Engineer: What is the target, and where does the binder sit on it?

Analyst: It is an HxlR family transcriptional regulator from Halobacteria. The binder, a nanobody, sits on a mostly helical surface that mixes charged and nonpolar side chains. Every structure and outcome here is a computed prediction, with no affinity measured.

Engineer: The target sequence is: MAHEHPEYDPADRVAEDAELAEFFDLLGRPHTTAILRRFACDSGPWRYSELQETLDISPTTLSNRLAALTEAGIIERESYDEIPPRVEYSTTAKGEALRPPFEELLVWIDSYD

The starting nanobody, numbered sequentially along the chain rather than by an antibody scheme, is: QVQLVESGGGLVRTGGSLRLSCAASGSISSFNIFKWYRQAPGLQREWIATILSSGRTSYASSVEGRFTGSRENEETVYLYLNNLEPEDTAVYYCEVYDLLEGRSYWGQGTQVTVSS

Structure prediction before any mutation:
């Protein structure tokens, strides 16, 4: 049986902590978790107007949050060359993989509140 | 308005088995978590099982290996109680936490009585 030799490197922990902090900064922005809950219920595709109606968020805020989630690779934005243009958002494979840990966080919060 | 109804409780002898059901009615989102609890006379309510939206389960150590939770769909879960002992006598409660709304709903409970 091959041994997994634990290679402890303090720089790896520091880098991991920085990545985690960036991720929590993303989640901590107003309305981000509400958007994630919506995508957890229905992976899409969602038109922008459908998200706006469902979430009751100002257009500027919704646009900024969707852009940040797209940049993080959690959702993907697809633009269709139609007249008028159509833009849709869907959960990526990375975003789908986020659902279980997101659920566990919500369970944890509920358990101690 | 969401309502939860537990069923399947009853009187059973030591070593017996029961299946509890919990069904949510009304508008509950598909992003939800079911939990099972029990409360024996004179004791605090005890968490015993969680069933995630994916169907993944977790259990309190007191029941692991004997109780099995399963999800039928977004609105209905089961708890299979096996190898029951008198110490399992309690009212069993179901909770659903709607992760979209951020709200919990509770059932009224179902009595399980295990005779020696």
């Amino acid at each position: 049986m091959a041994h997994e030799h634990p290679e402890y490197d303090p720089a790896d922990r520091v880098a991991e902590d920085a990545e985690l902090a960036e991720f929590f900064d993303l989640l901590g922005r107003p309305h981000t978790t509400a958007i994630l809950r919506r995508f957890a219920c229905d992976s899409g595709p969602w038109r922008y107007s459908e998200l706006q109606e469902t979430l009751d968020i100002s257009p500027t805020t919704l646009s900024n949050r969707l852009a940040a989630l797209t940049e993080a690779g959690i959702i993907e934005r697809e633009s269709y060359d139609e007249i008028p243009p159509r833009v849709e958002y869907s959960t990526t494979a990375k975003g789908e993989a986020l659902r279980p840990p997101f659920e566990e966080l919500l369970v944890w919060i509920d358990s101690y509140d | 308005q969401v309502q939860l109804v537990e069923s399947g409780g009853g009187l059973v002898r030591t070593g017996g088995s029961l299946r509890l059901s919990c069904a949510a009615s009304g508008s509950i989102s598909s992003f939800n978590i079911f939990k099972w609890y029990r409360q024996a006379p004179g004791l605090q309510r005890e968490w015993i099982a969680t069933i995630l939206s994916s169907g993944r389960t977790s259990y309190a150590s007191s029941v692991e290996g004997r109780f099995t939770g399963s999800r039928e769909n977004e609105e209905t879960v089961y708890l299979y109680l096996n190898n029951l002992e008198p110490e399992d006598t309690a009212v069993y409660y179901c909770e659903v936490y709607d992760l979209l709304e951020g709200r919990s709903y509770w059932g009224q409970g179902t009595q399980v009585t295990v005779s020696s």

How do they meet?

Analyst: In the binder's CDR1, F31 lies against target R37, A40, C41, R99, F102, E103 and L106, while S30 hydrogen-bonds to the backbone of target C41. Binder K35 and R56 form salt bridges with target D110 and E104, respectively. From CDR3, L99 and L100 sit around target R37.

Engineer: What does L99Q do in CDR3?

Analyst: Computed binding goes down sharply. Binder L99 rests on target E103 and L106, and its backbone hydrogen-bonds to target R37. With glutamine, no reliable pose emerges. A polar amide is probably a poor substitute for leucine against this nonpolar contact.

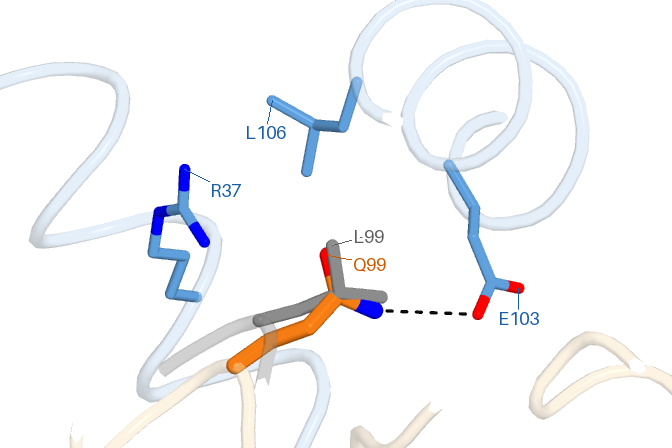
L99Q near target R37, E103 and L106, with the old side chain gray, the new one orange and target residues blue. Each close-up shows one of several predicted models, with close polar atoms joined by dashes; the text counts only contacts that most of the models share.

Engineer: And F31T with I33V, both in CDR1?

Analyst: That design is a far poorer predicted binder, with no dependable placement. Threonine cannot cover the broad patch under binder F31, and valine shortens the side chain resting on target V107. Lost nonpolar contact is a plausible cause, though the mutations aren't separated.

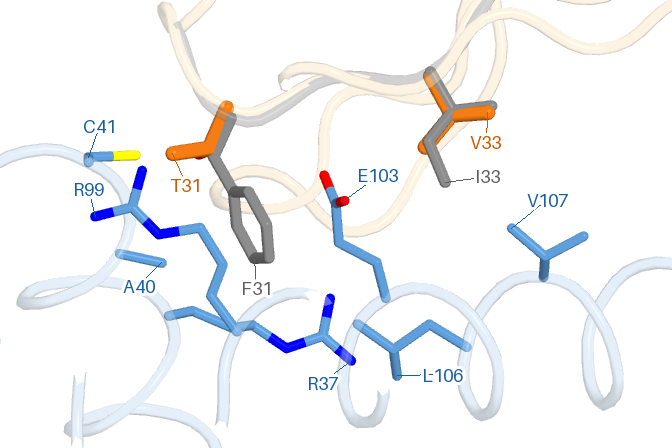
F31T and I33V overlaid on the earlier pose, with target R37, A40, C41, R99, E103, L106 and V107.

Engineer: What about L99I?

Analyst: Computed binding is essentially unchanged, so the start remains the running best. Isoleucine keeps leucine's contacts and also leans on target R37. Binder Y97 gains a hydrogen bond to that arginine, while binder F31 loses touch with target R37 and L106. A similarly sized hydrophobic residue seems acceptable here.

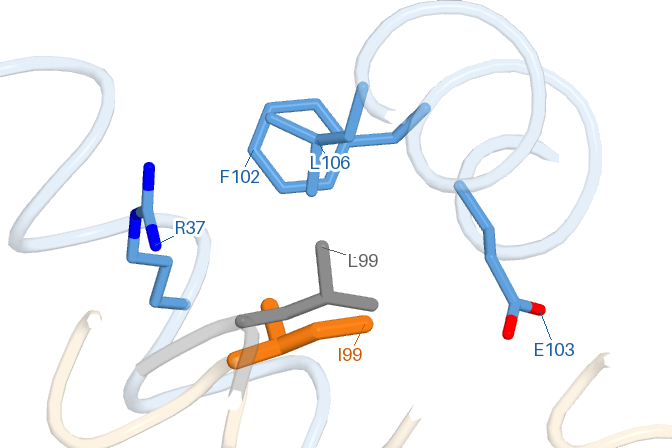
L99I beside target R37, F102, E103 and L106.

Engineer: How does I33F with L100P fare?

Analyst: It is about level by the score and isn't kept. Binder F33 reaches beyond target V107 to L106 and D110. Binder P100 keeps target C41 and trades packing on R37 and R38 for a backbone hydrogen bond to R38. Binder K35 and Y97 gain hydrogen bonds, but F31 slips off target R37, F102 and L106. Gains and losses may cancel.

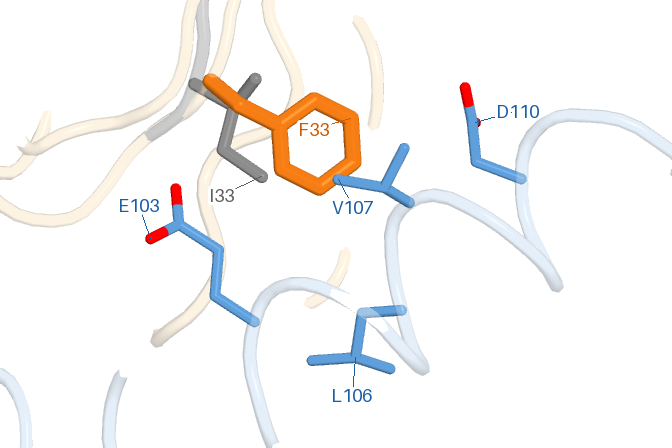
I33F with target E103, L106, V107 and D110.

Engineer: Suppose the mutations are F31R and L100I.

Analyst: The design underperforms badly in silico, and its pose is uncertain. Arginine puts a positive charge where the binder's ring lay near target R37 and R99, which could be repulsive. Isoleucine also reshapes the binder's contact with target R37, R38 and C41, so either could contribute.

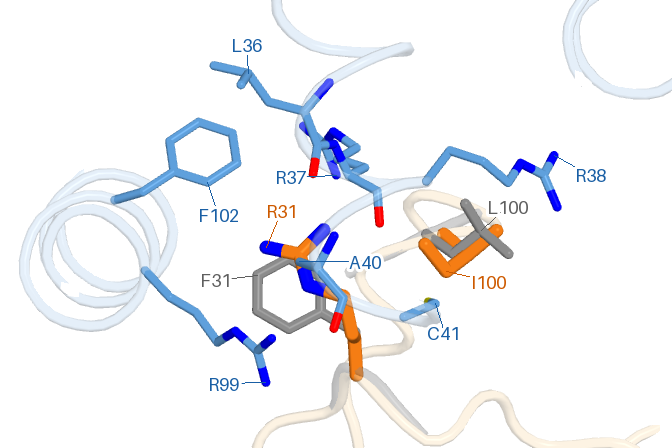
F31R and L100I overlaid on the earlier pose, among target L36, R37, R38, A40, C41, R99 and F102.

Engineer: What happens with Y97F and L100V in CDR3?

Analyst: Computed binding drops steeply, leaving no trustworthy pose. Binder Y97 only grazes target D110, and phenylalanine just removes its hydroxyl. Valine has less reach than binder L100 toward target R37, R38 and C41. That may matter, but the old contacts don't settle why the loss is so large.

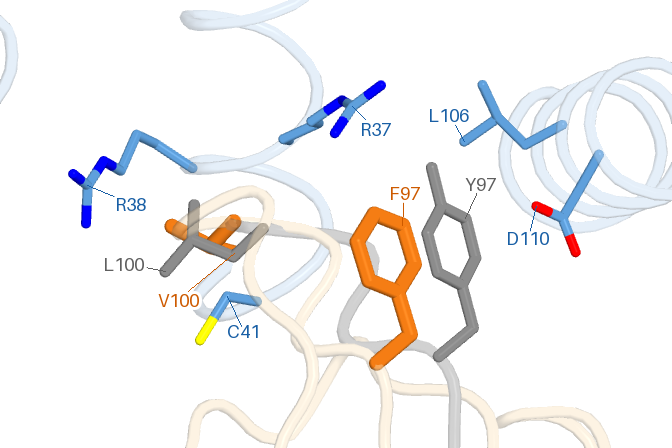
Y97F and L100V near target R37, R38, C41, L106 and D110.

Engineer: And S58R in CDR2 with Y97V?

Analyst: This is a much better predicted binder and becomes the running best, carrying both mutations forward. Binder S58 had no stable contact, whereas R58 forms a salt bridge with target E104, alongside binder R56. Binder V97 settles against target D110, which tyrosine hardly reached. A long, positive side chain suits that acidic spot, though neither mutation can take the credit alone.

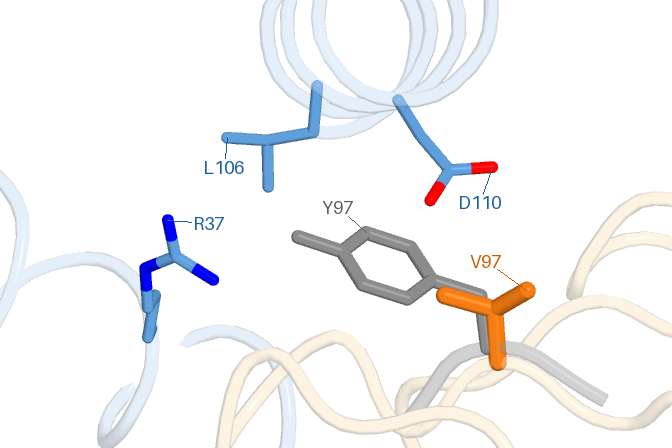
Y97V with target R37, L106 and D110.

Engineer: On that background, what do S53R and L99F do?

Analyst: The design is far inferior by the score, with no convincing placement. Binder S53 in CDR2 hydrogen-bonds to target R99 and E103, and arginine may be too long for that spot while bringing like charges together. Phenylalanine could also crowd the space binder L99 fills beside target L106.

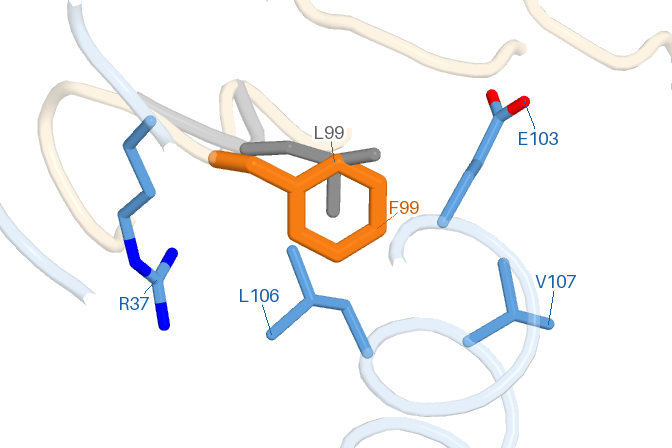
L99F overlaid on the earlier pose, near target R37, E103, L106 and V107.

Engineer: What about L100W by itself?

Analyst: Computed binding goes down a long way. Binder L100 sits against target R37, R38 and C41, and with tryptophan the complex has no reliable pose. The larger ring may be hard to accommodate in this particular design, but no new contacts are available to confirm that.

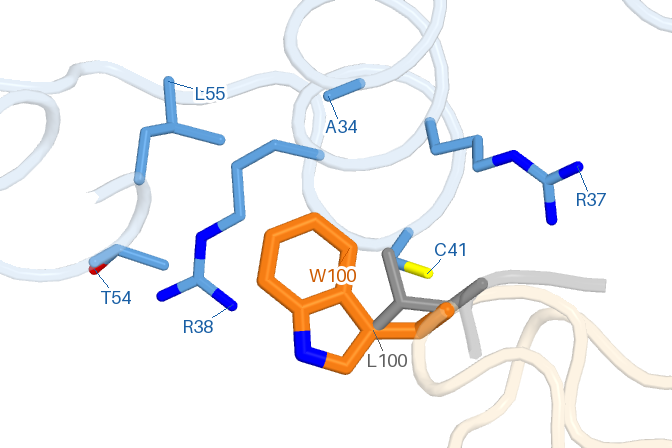
L100W among target A34, R37, R38, C41, T54 and L55.

Engineer: How about F31W together with L99D?

Analyst: It is a much poorer predicted binder, again without a credible pose. Tryptophan stays aromatic but is bulkier than binder F31. Aspartate replaces binder L99 with a negative charge next to target E103 and L106. That fits the earlier trouble with glutamine, so the pair says little about tryptophan alone.

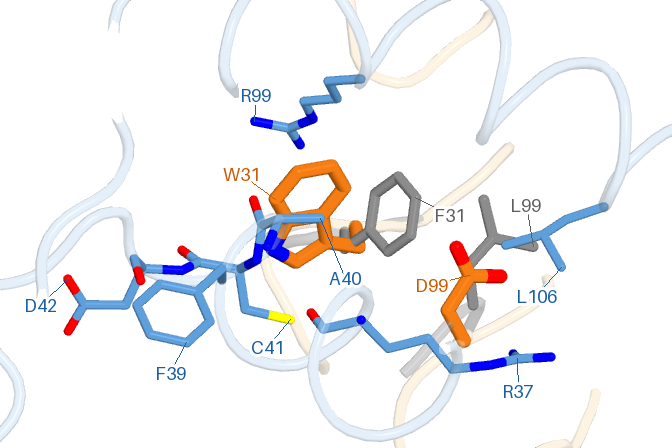
F31W and L99D overlaid on the earlier pose, with target R37, F39, A40, C41, D42, R99 and L106.

Engineer: What does V97W give?

Analyst: It plainly underperforms in silico. Binder W97 extends valine's contact with target D110 to L106 and V107, and binder E95 no longer sits near the like-charged D110. Both sound helpful, but binder I33 loses its hold on target V107. The big ring may be displacing a useful neighbor.

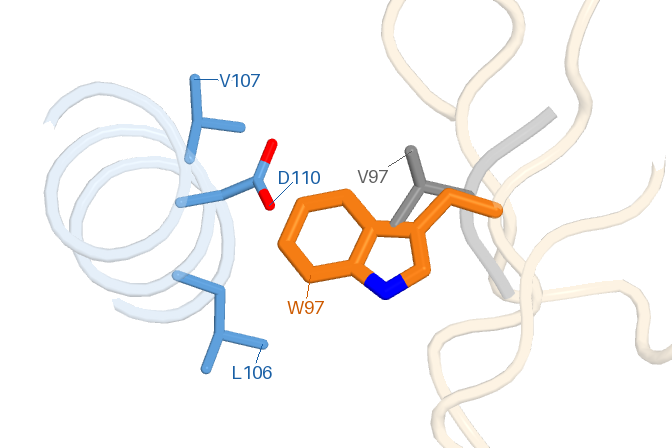
V97W against target L106, V107 and D110.

Engineer: And L52P with R56P, both in CDR2?

Analyst: Computed binding falls heavily, and the placement is unreliable. In the running best, binder L52 rests on target E103 and binder R56 pairs with target E104. Proline cannot make that salt bridge, and it restricts the backbone, so these substitutions may also distort the loop.

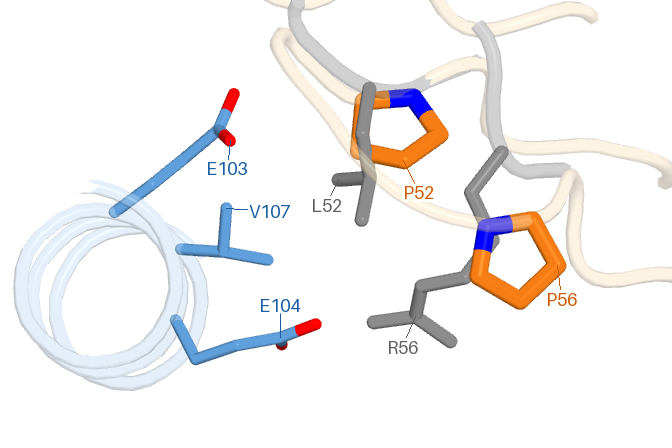
L52P and R56P overlaid on the earlier pose, near target E103, E104 and V107.

Engineer: What comes of L99Y with L100P?

Analyst: By the score it is greatly inferior, with no settled pose. The binder's leucines cover target R37, R38, C41, E103 and L106. Since P100 appeared earlier in a design that held level, I suspect the bulky, polar-tipped tyrosine, although the background differs too.

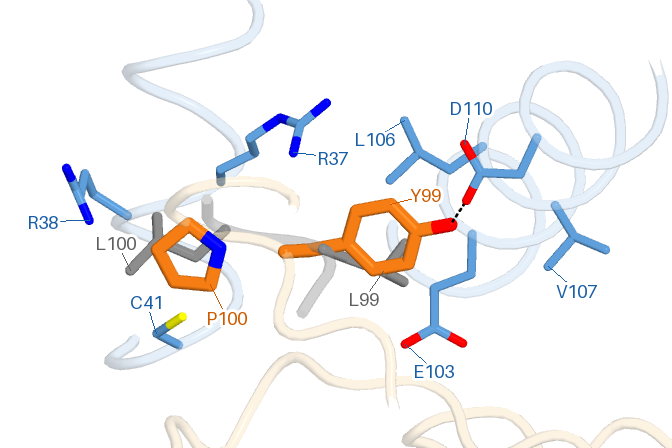
L99Y and L100P with target R37, R38, C41, E103, L106, V107 and D110.

Engineer: What about I33L and L99I?

Analyst: The design underperforms severely in silico and has no dependable pose. Binder I33 touches target E103 and V107, and binder L99 touches E103 and L106. Both swaps only move a branch in the side chain, and L99I alone was neutral on the start. The contacts don't explain a loss this large.

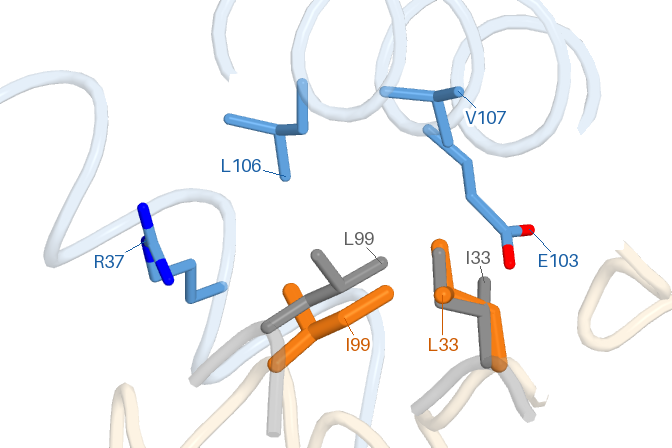
I33L and L99I beside target R37, E103, L106 and V107.

Engineer: And I33F on its own?

Analyst: Computed binding clearly goes up, and I33F joins the running best. The ring keeps target V107, gives up E103 and reaches D110, which binder V97 stops touching. The backbone of binder S30 also gains a hydrogen bond to target R99. A broad, flat side chain seems to suit this stretch of helix.

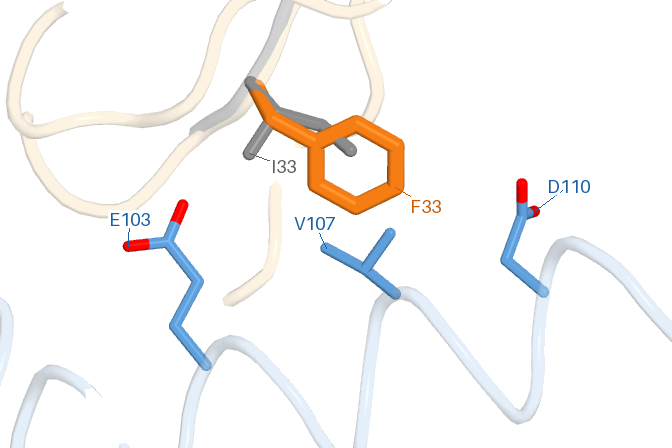
I33F near target E103, V107 and D110.

Engineer: What do S29F in CDR1 and L100W do from there?

Analyst: The design clearly outperforms the running best in silico, and both mutations stay. Binder F29 lies against target C41, which serine only brushed. Binder W100 leaves target R37, keeps R38 and C41, reaches T54 and makes a backbone hydrogen bond to R38. Binder E101 gains a salt bridge with target R38, while binder S30 loses its bond to target R99 and binder F31 leaves target R37. L100W alone fared far worse earlier, so its effect may depend on F29, F33 or both.

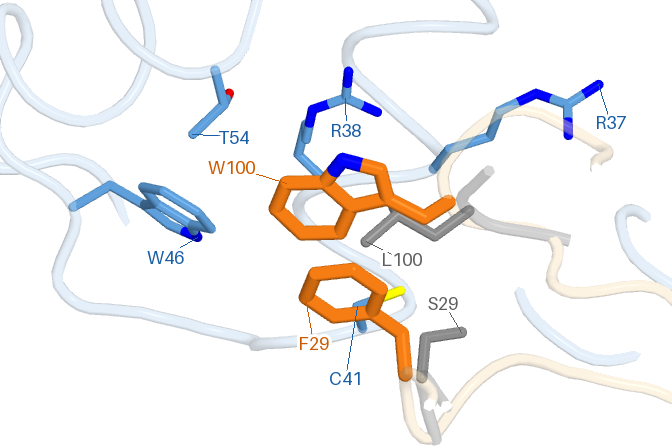
S29F and L100W with target R37, R38, C41, W46 and T54.

Engineer: Which design is best overall?

Analyst: That last one, combining S29F, I33F, S58R, Y97V and L100W. It is a far better predicted binder than the start, and its interface is modelled with confidence.

Its sequence is: QVQLVESGGGLVRTGGSLRLSCAASGSIFSFNFFKWYRQAPGLQREWIATILSSGRTRYASSVEGRFTGSRENEETVYLYLNNLEPEDTAVYYCEVVDLWEGRSYWGQGTQVTVSS

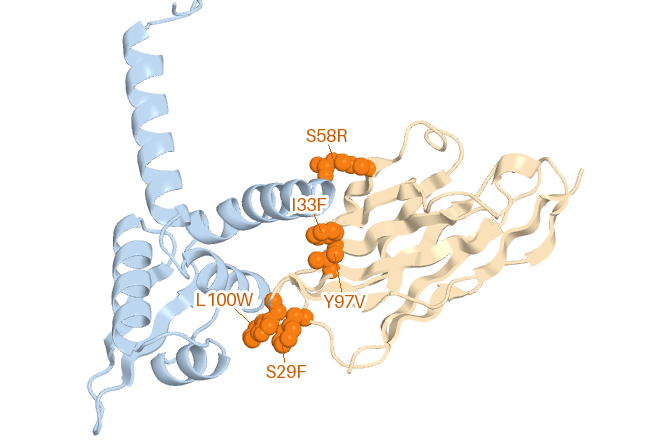
The whole final complex, with the target pale blue, the binder pale orange and side chains that differ from the start as orange spheres.

Engineer: So what does this target want from a binder?

Analyst: The predictions favor a nonpolar center flanked by complementary charges. The center is binder F31, spread over target A40, C41, R99, F102, E103 and L106, together with a leucine-sized hydrophobic residue at binder position 99. Phenylalanine at binder position 33 covers target V107 and D110, and F29 with W100 is favored as a pair around target C41.

For polar contacts, they favor binder R56 and R58 facing target E104, K35 facing target D110, and E101 facing target R38. Small serines at binder positions 30 and 53 supply hydrogen bonds to target C41 and E103.

They disfavor glutamine at binder position 99 and tryptophan in place of V97. Designs that replace binder F31, put charge or a ring at position 99, or add prolines to CDR2 also fare poorly, though each carries another mutation. Bulk at binder position 100 is favored only in context, so it needs judging together with its neighbors.